The starting design is an antibody Fv, made of heavy (HC) and light (LC) variable domains, directed against an Asp23/Gls24 family envelope stress response protein from Rubrobacteraceae. Nothing here was tested in an assay: all structures and binding effects are model predictions.

Target sequence, possibly one domain of the protein: MAGELLQLARAASRAALAVEGVAALGTGRFAEAATYEGGEKVTGVVVKDGEVEVHVILSYPLPKPVPQIAGEVAERVSSDTGGRRATVVVEDLEVER

Starting design: VH: EVQLVESGGGLVQPKGSLKLSCAASGFTFSDYIMNWVRQAPGKGLEWVARIRSKRNDYVTYYADSVKDRFTISRDDSQSMLYLQMNNLKTEDTAMYYCVRKNYDYWGQGTSVTVSS VL: DIQMTQSPASLSASVGETVTITCRASGNIYNGLAWFQQKQGKSPQLLVYNANTLADGVPSRFSGSGSGTQYSLKINSLQPEDFGSYYCQHRRNVDTTFGGGTKLEIK

Folding the sequences together gives this model.
């Protein structure tokens, strides 16, 4: 299904970035955290069988506890990806500018 | 020293178009998430749109009330934020504010009136 | 969408009094709440964020509190410069909403 994978990955990325405290999406240690389709790339999203994994970098100082940010990311990603199970990987914290 | 200066407001007929501008200075504009917020005469505040930085692929978000009619954009080289408003309705009449990501700095606003 | 119910809509108090303004969210906003002051003819100014953190330069007579769905702004020892409108805002996520506002009139 051409384009469906990329659309799903973009929806997940956009949903994660909508949560306060998410500074960016992470690439994973070896750039393994991404979705590729048709020469396009969505950083920080891995689409699996009925699941979506998102990798986030959080803002410091944190506006709310890490578990709350991760839970909100999972909830919003699941909602925006047709109810898929969402797994959130927190890769790092970075100083907010 | 942080300054946000909006311009481009005015009187426009329903279904018309208008483009608002915001000139930013006193901070590294390209690093910041930016917002538009509006306030109808005598009313409260309503968030309109947000754009993230280049790092996050300039991802944009819109209030349901303006989705598909308004487009937020930015020019980091000129430190400018924009709001293209199409298919305007009388309920879009408001003061429009350019607002930095944590809502800590607001411009003075530019007035938009949509009237027959 | 999370709705913010702000009360009271208007309020009068004398200089030196203490007042409290409240906001209720239709769902949990996890302390992602801000308060703004808007004086007539001016842009809003941030007073409090993360429910209880004062913004830079805000006098200590302002304080925020609350959790979950219930939040308050308290102004101790009102000063003449405190009159104007006050708004709460949830910031749980990008699609933020503001309360309906409270007009504070000082006698």
């Amino acid at each position: 299904m051409a384009g469906e994978l990329l659309q799903l990955a973009r929806a997940a990325s956009r949903a994660a970035l909508a949560v306060e405290g998410v500074a960016a999406l992470g690439t994973g240690r070896f750039a393994e955290a991404a979705t590729y389709e048709g020469g396009e790339k969505v950083t920080g999203v891995v689409v699996k069988d009925g699941e979506v994994e998102v990798h986030v970098i959080l803002s410091y100082p944190l506006p709310k506890p890490v578990p709350q940010i991760a839970g909100e990311v999972a909830e919003r990603v699941s909602s925006d990806t047709g109810g898929r199970r969402a797994t959130v990987v927190v890769e790092d914290l970075e100083v907010e500018r | 020293e942080v300054q946000l200066v909006e311009s481009g407001g005015g009187l426009v007929q329903p279904k018309g178009s208008l483009k608002l501008s915001c000139a930013a200075s006193g901070f590294t504009f390209s690093d910041y998430i930016m917002n538009w917020v509006r306030q109808a005469p005598g009313k409260g505040l309503e968030w309109v749109a947000r754009i993230r930085s280049k790092r996050n692929d300039y991802v944009t978000y819109y209030a349901d009330s303006v989705k598909d009619r308004f487009t937020i954009s930015r020019d980091d080289s000129q430190s400018m934020l924009y709001l293209q408003m199409n298919n305007l309705k009388t309920e879009d009449t408001a003061m429009y504010y350019c607002v930095r990501k944590n809502y800590d700095y607001w411009g003075q606003g530019t007035s938009v009136t949509v009237s027959s | 969408d999370i709705q913010m119910t702000q009360s009271p809509a208007s309020l009068s108090a004398s200089v030196g009094e203490t007042v409290t303004i409240t906001c209720r969210a239709s769902g949990n906003i996890y302390n992602g709440l801000a308060w703004f002051q808007q004086k007539q003819g001016k842009s809003p100014q941030l007073l409090v964020y993360n429910a209880n953190t004062l913004a830079d330069g805000v006098p200590s007579r302002f304080s925020g509190s609350g959790s979950g769905t219930q939040y308050s702004l308290k102004i101790n020892s009102l000063q003449p410069e405190d009159f104007g409108s006050y708004y709460c805002q949830h910031r749980r996520n990008v699609d933020t909403t503001f309360g309906g506002g409270t007009k504070l009139e000082i006698k």

Numbering runs sequentially along each chain rather than following an antibody scheme. Binder residues carry HC or LC, and unprefixed residues belong to the target.

CDR-H2 lies across a target helix and strand. HC Arg52 hydrogen-bonds to the backbone of Leu17, Val22 and Ala23, HC Asn56 also bonds to Ala23, and HC Arg55 forms a salt bridge with Glu94. Nearby, framework residue HC Tyr61 rests against Arg14 and Ala18. At the target's C-terminal end, HC Lys101 pairs with Glu96, while HC Asp31 and HC Tyr32 meet Arg97. The light chain reaches a second helical stretch, with LC Tyr30 against Gln68, LC Arg92 paired with Glu72 and LC Asp95 with Arg76. This design is the first lead, and each variant is built from and compared with the current lead.

After HC Tyr32Met/HC Arg55Glu/LC Tyr30Pro, the binder likely binds far more loosely. The model cannot place this variant reliably, so only the old contacts offer clues. The replacements remove aromatic rings from beside Arg97 and Gln68, and put a negative charge where HC Arg55 paired with Glu94. Any of these could be responsible.

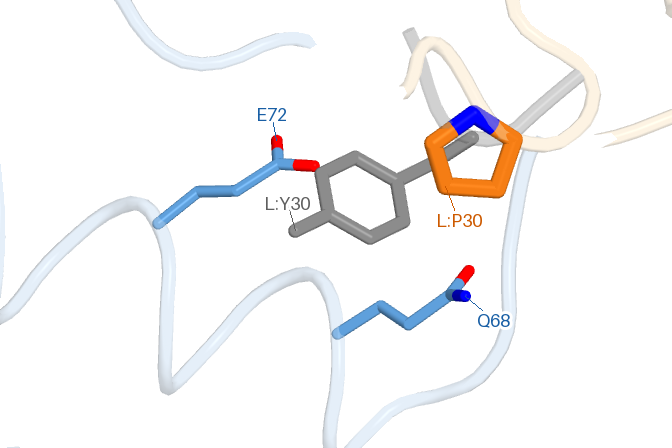
LC Tyr30Pro near Gln68 and Glu72, with the variant laid onto the earlier design's pose; in close-ups the old side chain is gray, the new one orange and target residues blue. In every panel, a dashed line is a polar contact in that particular model; the discussion ignores those that don't recur across predictions.

Predicted binding under HC Ser53Arg/HC Lys101Arg/LC Arg92Lys is improved. HC Ser53 had no lasting contact, whereas arginine there reaches Glu94 and Glu96. In CDR-H3, HC Arg101 keeps the lysine's salt bridge to Glu96 and adds one to Glu20, and HC Arg52 now pairs with Glu96 too. LC Lys92 still lies against Glu72 but loses that salt bridge. Arginine's broad, charged tip can engage several acceptors at once, so a better match to the clustered glutamates is a plausible explanation. All three replacements carry forward.

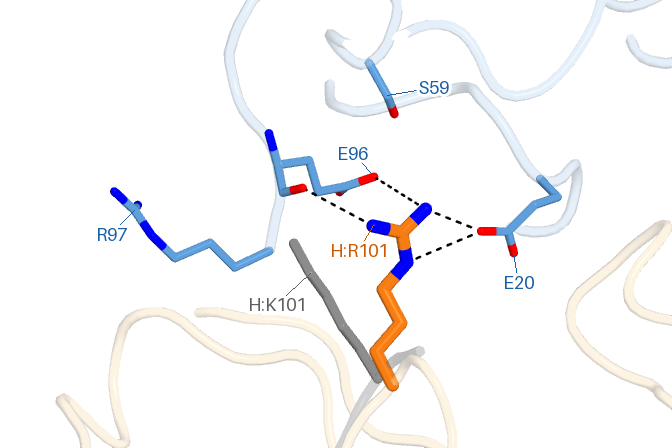
HC Lys101Arg with target residues Glu20, Ser59, Glu96 and Arg97.

HC Arg52Lys/HC Arg55Lys weakens modelled binding to the target. Both lysines keep their salt bridges, to Glu96 and Glu94 respectively. However, HC Lys52 retains only the backbone bond to Leu17, giving up Val22 and Ala23, and HC Lys55 no longer covers Ala24. Charge alone seems insufficient here: arginine also supplies a flat surface and a wider spread of hydrogen-bond donors.

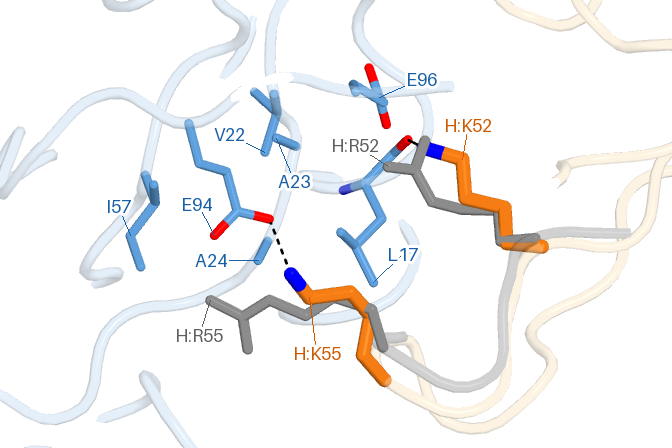
HC Arg52Lys/HC Arg55Lys amid Leu17, Val22, Ala23, Ala24, Glu94 and Glu96.

Per the model, HC Arg52Met/HC Asn56Thr moves binding downward from the current lead. Methionine still touches Leu17, but cannot reproduce the arginine's backbone bonds or its salt bridge. HC Thr56 sits against Leu17 and Ala24 without the asparagine's bond to Ala23, although HC Arg53 picks up that partner. Nonpolar contact appears to be a poor substitute for this polar network.

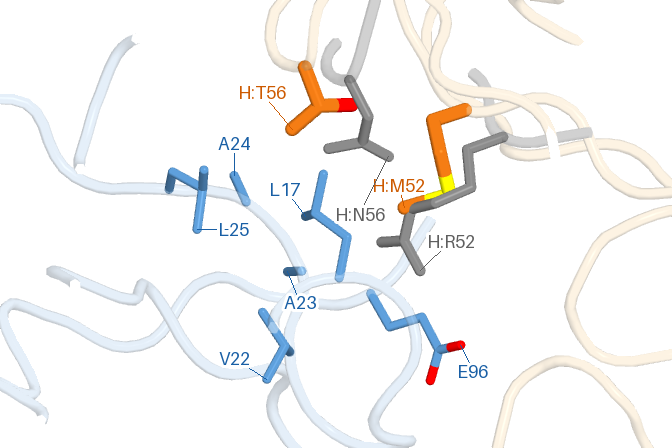
HC Arg52Met/HC Asn56Thr beside Leu17, Val22, Ala23, Ala24 and Glu96.

With HC Val59Leu/HC Arg101Glu/LC Asn93Ser, the binder is expected to bind more loosely. HC Leu59 reaches Arg14 and Leu17 better than valine did, and LC Ser93 remains peripheral. HC Glu101 finds Arg97 but abandons Glu20 and Glu96, while HC Arg52 also loses its pairing with Glu96. The charge reversal is the likeliest cause and could mask a benefit from the leucine.

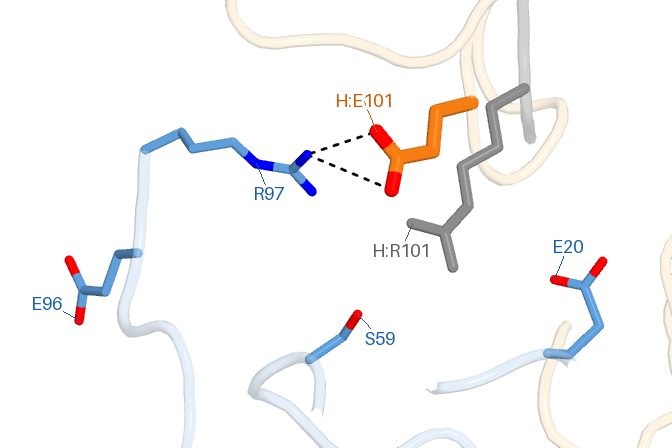
HC Arg101Glu with Glu20, Glu96 and Arg97.

Computed binding under HC Asp31Glu/HC Ile33Leu/LC Asn93Phe is severely impaired, and no dependable binding arrangement emerges. In the lead, HC Asp31 pairs with Arg97, HC Ile33 lies against Glu96, and LC Asn93 just grazes Ala18, Val19, Glu20 and Arg76. A bulky phenylalanine might crowd that spot, but the two conservative CDR-H1 replacements cannot be excluded.

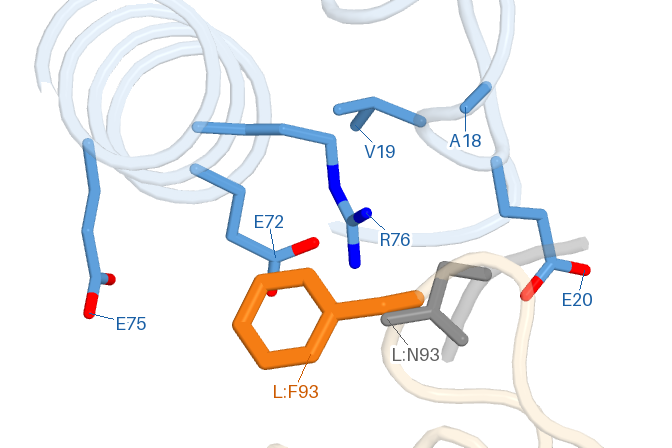
LC Asn93Phe near Ala18, Val19, Glu20 and Arg76.

HC Arg101Ile/LC Tyr30Asp/LC Arg91Gln is predicted to weaken binding greatly. Again, the docking is too uncertain to read new contacts. Isoleucine cannot maintain salt bridges to Glu20 and Glu96, aspartate removes the ring beside Gln68, and glutamine removes a positive charge at the edge of Glu20. Each makes the binder less positive, which probably suits this acidic surface poorly.

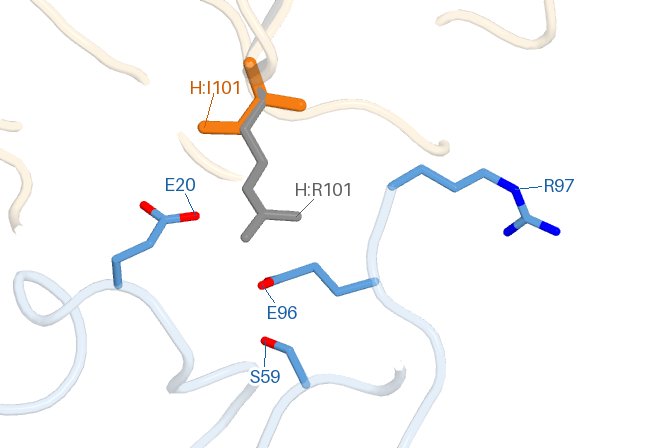
HC Arg101Ile near Glu20, Glu96 and Arg97, with the variant laid onto the earlier design's pose.

Modelled binding after HC Tyr32Val/HC Asn56Gly falls far below that of the current lead. Valine loses the tyrosine's contact with Arg97. Glycine, having no side chain, only brushes Leu17 and drops the bond to Ala23. Shrinking both residues probably leaves gaps in separate parts of the interface, and glycine may also make CDR-H2 more flexible.

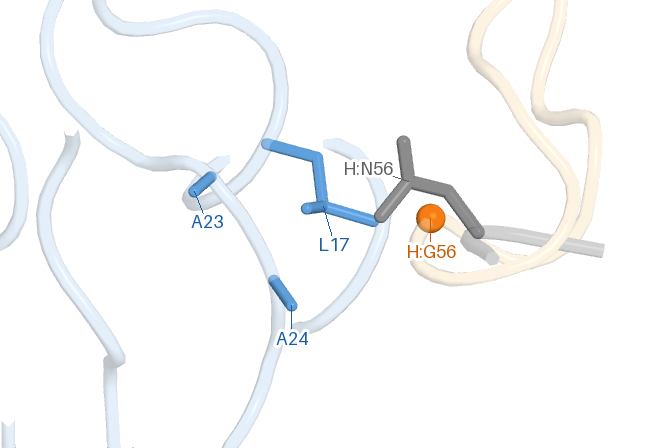
HC Asn56Gly beside Leu17, Ala23 and Ala24.

After HC Asn102Arg/LC Val94Ala, the model expects the binder to bind more tightly. HC Asn102 has no persistent contact in the lead, while arginine hydrogen-bonds to the backbone of Glu96 and adds positive charge near the glutamates. LC Ala94 keeps both the backbone bond and the close fit with Ala18, so valine's extra bulk seems dispensable. The arginine offers the more visible explanation, though it is not tested alone. Both replacements join the lead.

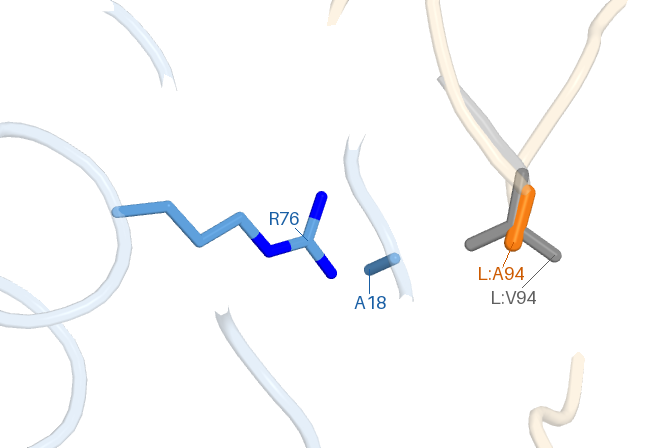
LC Val94Ala with Ala18 and Arg76.

Predicted binding under LC Tyr30Leu/LC Arg91Glu/LC Lys92Arg is impaired. Locally the variant looks attractive: LC Leu30 touches both Gln68 and Glu72, and LC Arg92 gains salt bridges to Glu72 and Glu75. LC Glu91, like the arginine before it, only skims Glu20. Elsewhere, HC Val59 loses Arg14 and HC Arg102 loses its bond to Glu96. The contacts do not clearly explain the result, but they show that extra salt bridges need not improve a design.

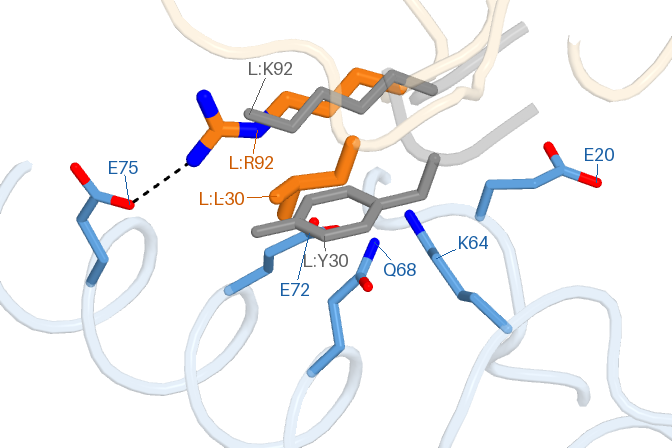
LC Lys92Arg and LC Tyr30Leu with Glu20, Lys64, Gln68, Glu72 and Glu75.

HC Arg52Pro/LC Tyr30Phe/LC Ala94Asp sharply weakens computed binding, leaving no trustworthy model of the complex. Proline removes the arginine's bonds to Leu17, Val22, Ala23 and Glu96, and may distort CDR-H2. Aspartate introduces a charge where alanine fitted against Ala18. Phenylalanine, which keeps the ring that faced Gln68, looks milder but cannot be judged separately.

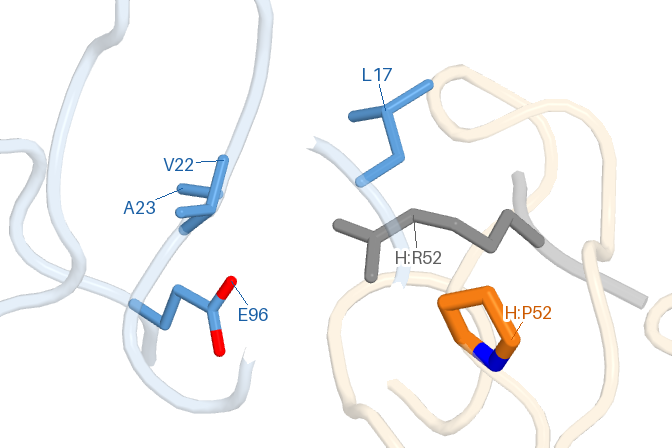
HC Arg52Pro near Leu17, Val22, Ala23 and Glu96.

Per the model, binding after HC Val59Leu/LC Thr53Asn/LC Asp95Pro moves upward. HC Leu59 covers Arg14 and Leu17, as valine does in the preceding lead, and LC position 53 makes no regular contact with either side chain. LC Pro95 gives up the salt bridge to Arg76, but the backbone of LC Ala94 now bonds to that arginine, while its snug fit with Ala18 is lost. LC Tyr30 extends to Glu72, HC Arg53 gains the backbone of Ala23, and HC Arg102 releases Glu96. Proline may settle CDR-L3 into a useful shape, or leucine may fill its site better. All three replacements carry forward.

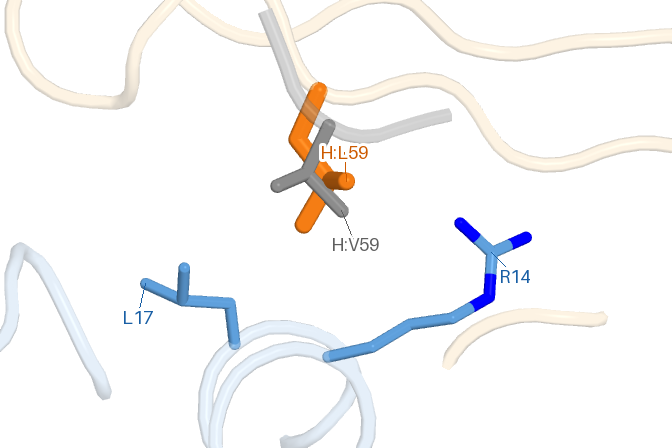
HC Val59Leu beside Arg14 and Leu17.

After HC Tyr32Ser/HC Arg102Asp/LC Tyr30Asp, the binder likely binds much more loosely. Serine scarcely reaches Arg97. HC Asp102 lies close to Glu20, and LC Asp30, though still touching Gln68, approaches Glu72 and Glu75. HC Arg101 also loses its salt bridge to Glu96. Repulsion between like charges probably contributes, and new CDR-H1 backbone bonds to Arg97 do not compensate.

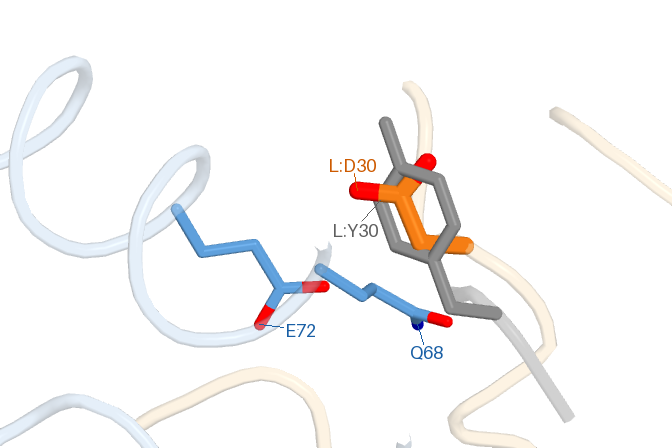
LC Tyr30Asp with Gln68 and Glu72.

Modelled binding under HC Tyr32Phe/HC Leu59Asn/HC Arg102Glu is heavily impaired. Phenylalanine preserves the contact with Arg97, and HC Glu102 forms a salt bridge with it where arginine made only glancing contact. However, HC Asn59 loses Arg14 and hardly meets Leu17, HC Asn56 slips off Leu17, and HC Tyr61 loses its bond to Ala18. A looser hold on this helix and added negative charge in CDR-H3 are both plausible causes.

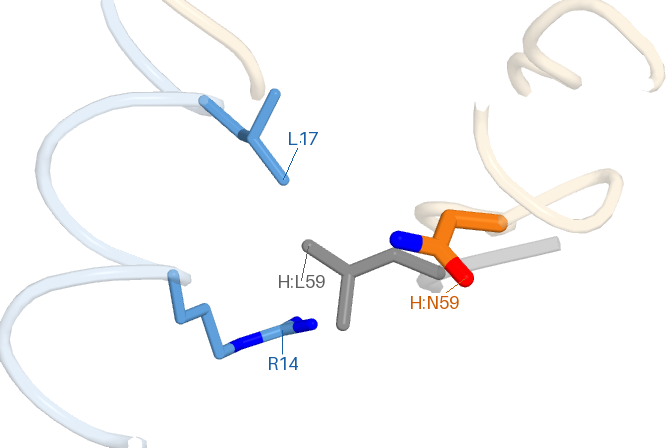
HC Leu59Asn beside Arg14 and Leu17.

HC Ile33Met/HC Arg55Ser/LC Tyr30Glu is expected to weaken binding drastically. HC Met33 loses the isoleucine's faint contact with Glu96, and HC Ser55 reaches neither Ala24 nor Glu94. LC Glu30 exchanges the ring's contacts for an unfavorable approach to Glu72. With HC Tyr32 also leaving Arg97 and HC Arg52 leaving Glu96, the interface appears to loosen on both chains.

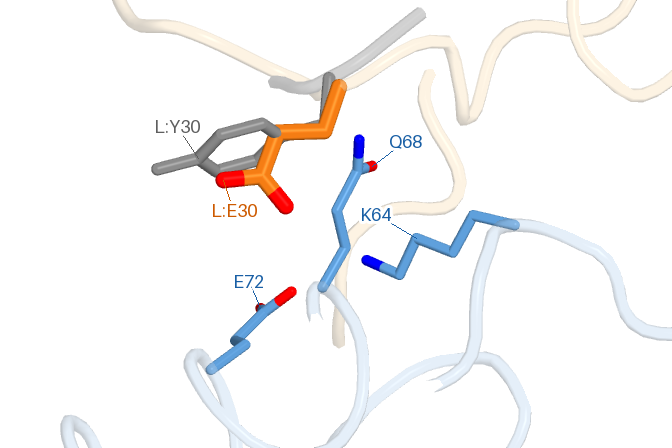
LC Tyr30Glu near Lys64, Gln68 and Glu72.

Relative to the current lead, predicted binding after HC Leu59Glu/LC Arg91Thr stays about level. HC Glu59 gives up Leu17 but remains against Arg14 and forms a salt bridge with it, while HC Tyr61 takes up contact with Leu17. LC Thr91 remains marginal to Glu20. An acid seems tolerable at HC position 59 because it faces a positive partner. The lead is unchanged.

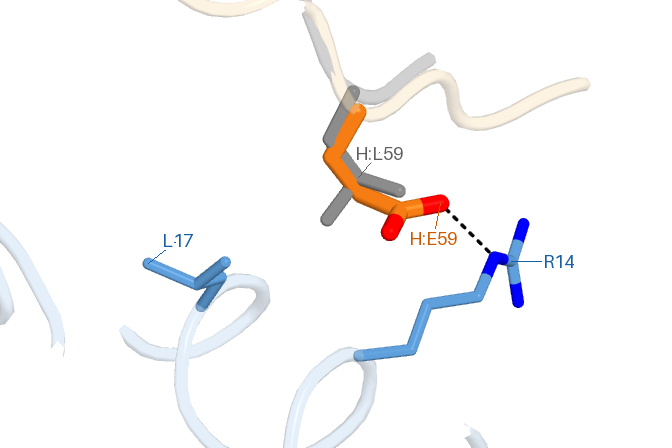
HC Leu59Glu beside Arg14 and Leu17.

The best design overall combines HC Ser53Arg/HC Val59Leu/HC Lys101Arg/HC Asn102Arg with LC Thr53Asn/LC Arg92Lys/LC Val94Ala/LC Asp95Pro. Its interface is confidently modelled, and it is predicted to bind far better than the start.

Final design: VH: EVQLVESGGGLVQPKGSLKLSCAASGFTFSDYIMNWVRQAPGKGLEWVARIRRKRNDYLTYYADSVKDRFTISRDDSQSMLYLQMNNLKTEDTAMYYCVRRRYDYWGQGTSVTVSS VL: DIQMTQSPASLSASVGETVTITCRASGNIYNGLAWFQQKQGKSPQLLVYNANNLADGVPSRFSGSGSGTQYSLKINSLQPEDFGSYYCQHRKNAPTTFGGGTKLEIK

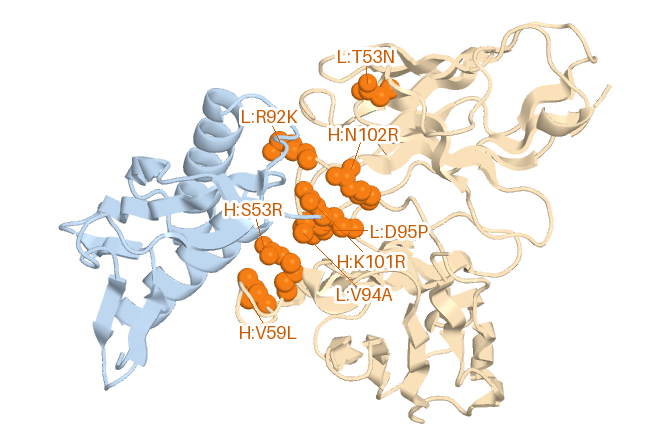
The whole final complex, with the target pale blue, the binder pale orange and side chains that differ from the start as orange spheres.

Because the replacements come in groups, lessons about single positions remain inferences. Above all, the predictions favor arginines at HC positions 52, 53, 55 and 101, which together engage Glu20, Glu94 and Glu96. HC Arg52, supported by HC Asn56, also binds the exposed backbone around Ala23, a role that neither lysine nor methionine reproduces. Arginine is favored at HC position 102 too, despite making little direct contact in the final model.

Around this charged core, the predictions favor keeping HC Tyr32 against Arg97 and LC Tyr30 against Gln68 and Glu72. HC position 59 suits a side chain that reaches Arg14, such as leucine or glutamate, alongside HC Tyr61, which is never varied. CDR-L3 does well with LC Lys92 at Glu72 and with LC Ala94 and LC Pro95 near Ala18 and Arg76. The changes to avoid, on this computed evidence, are acids at HC positions 55, 101 and 102 or LC position 30, and replacements that strip away the tyrosine rings or the hydrogen bonds of CDR-H2.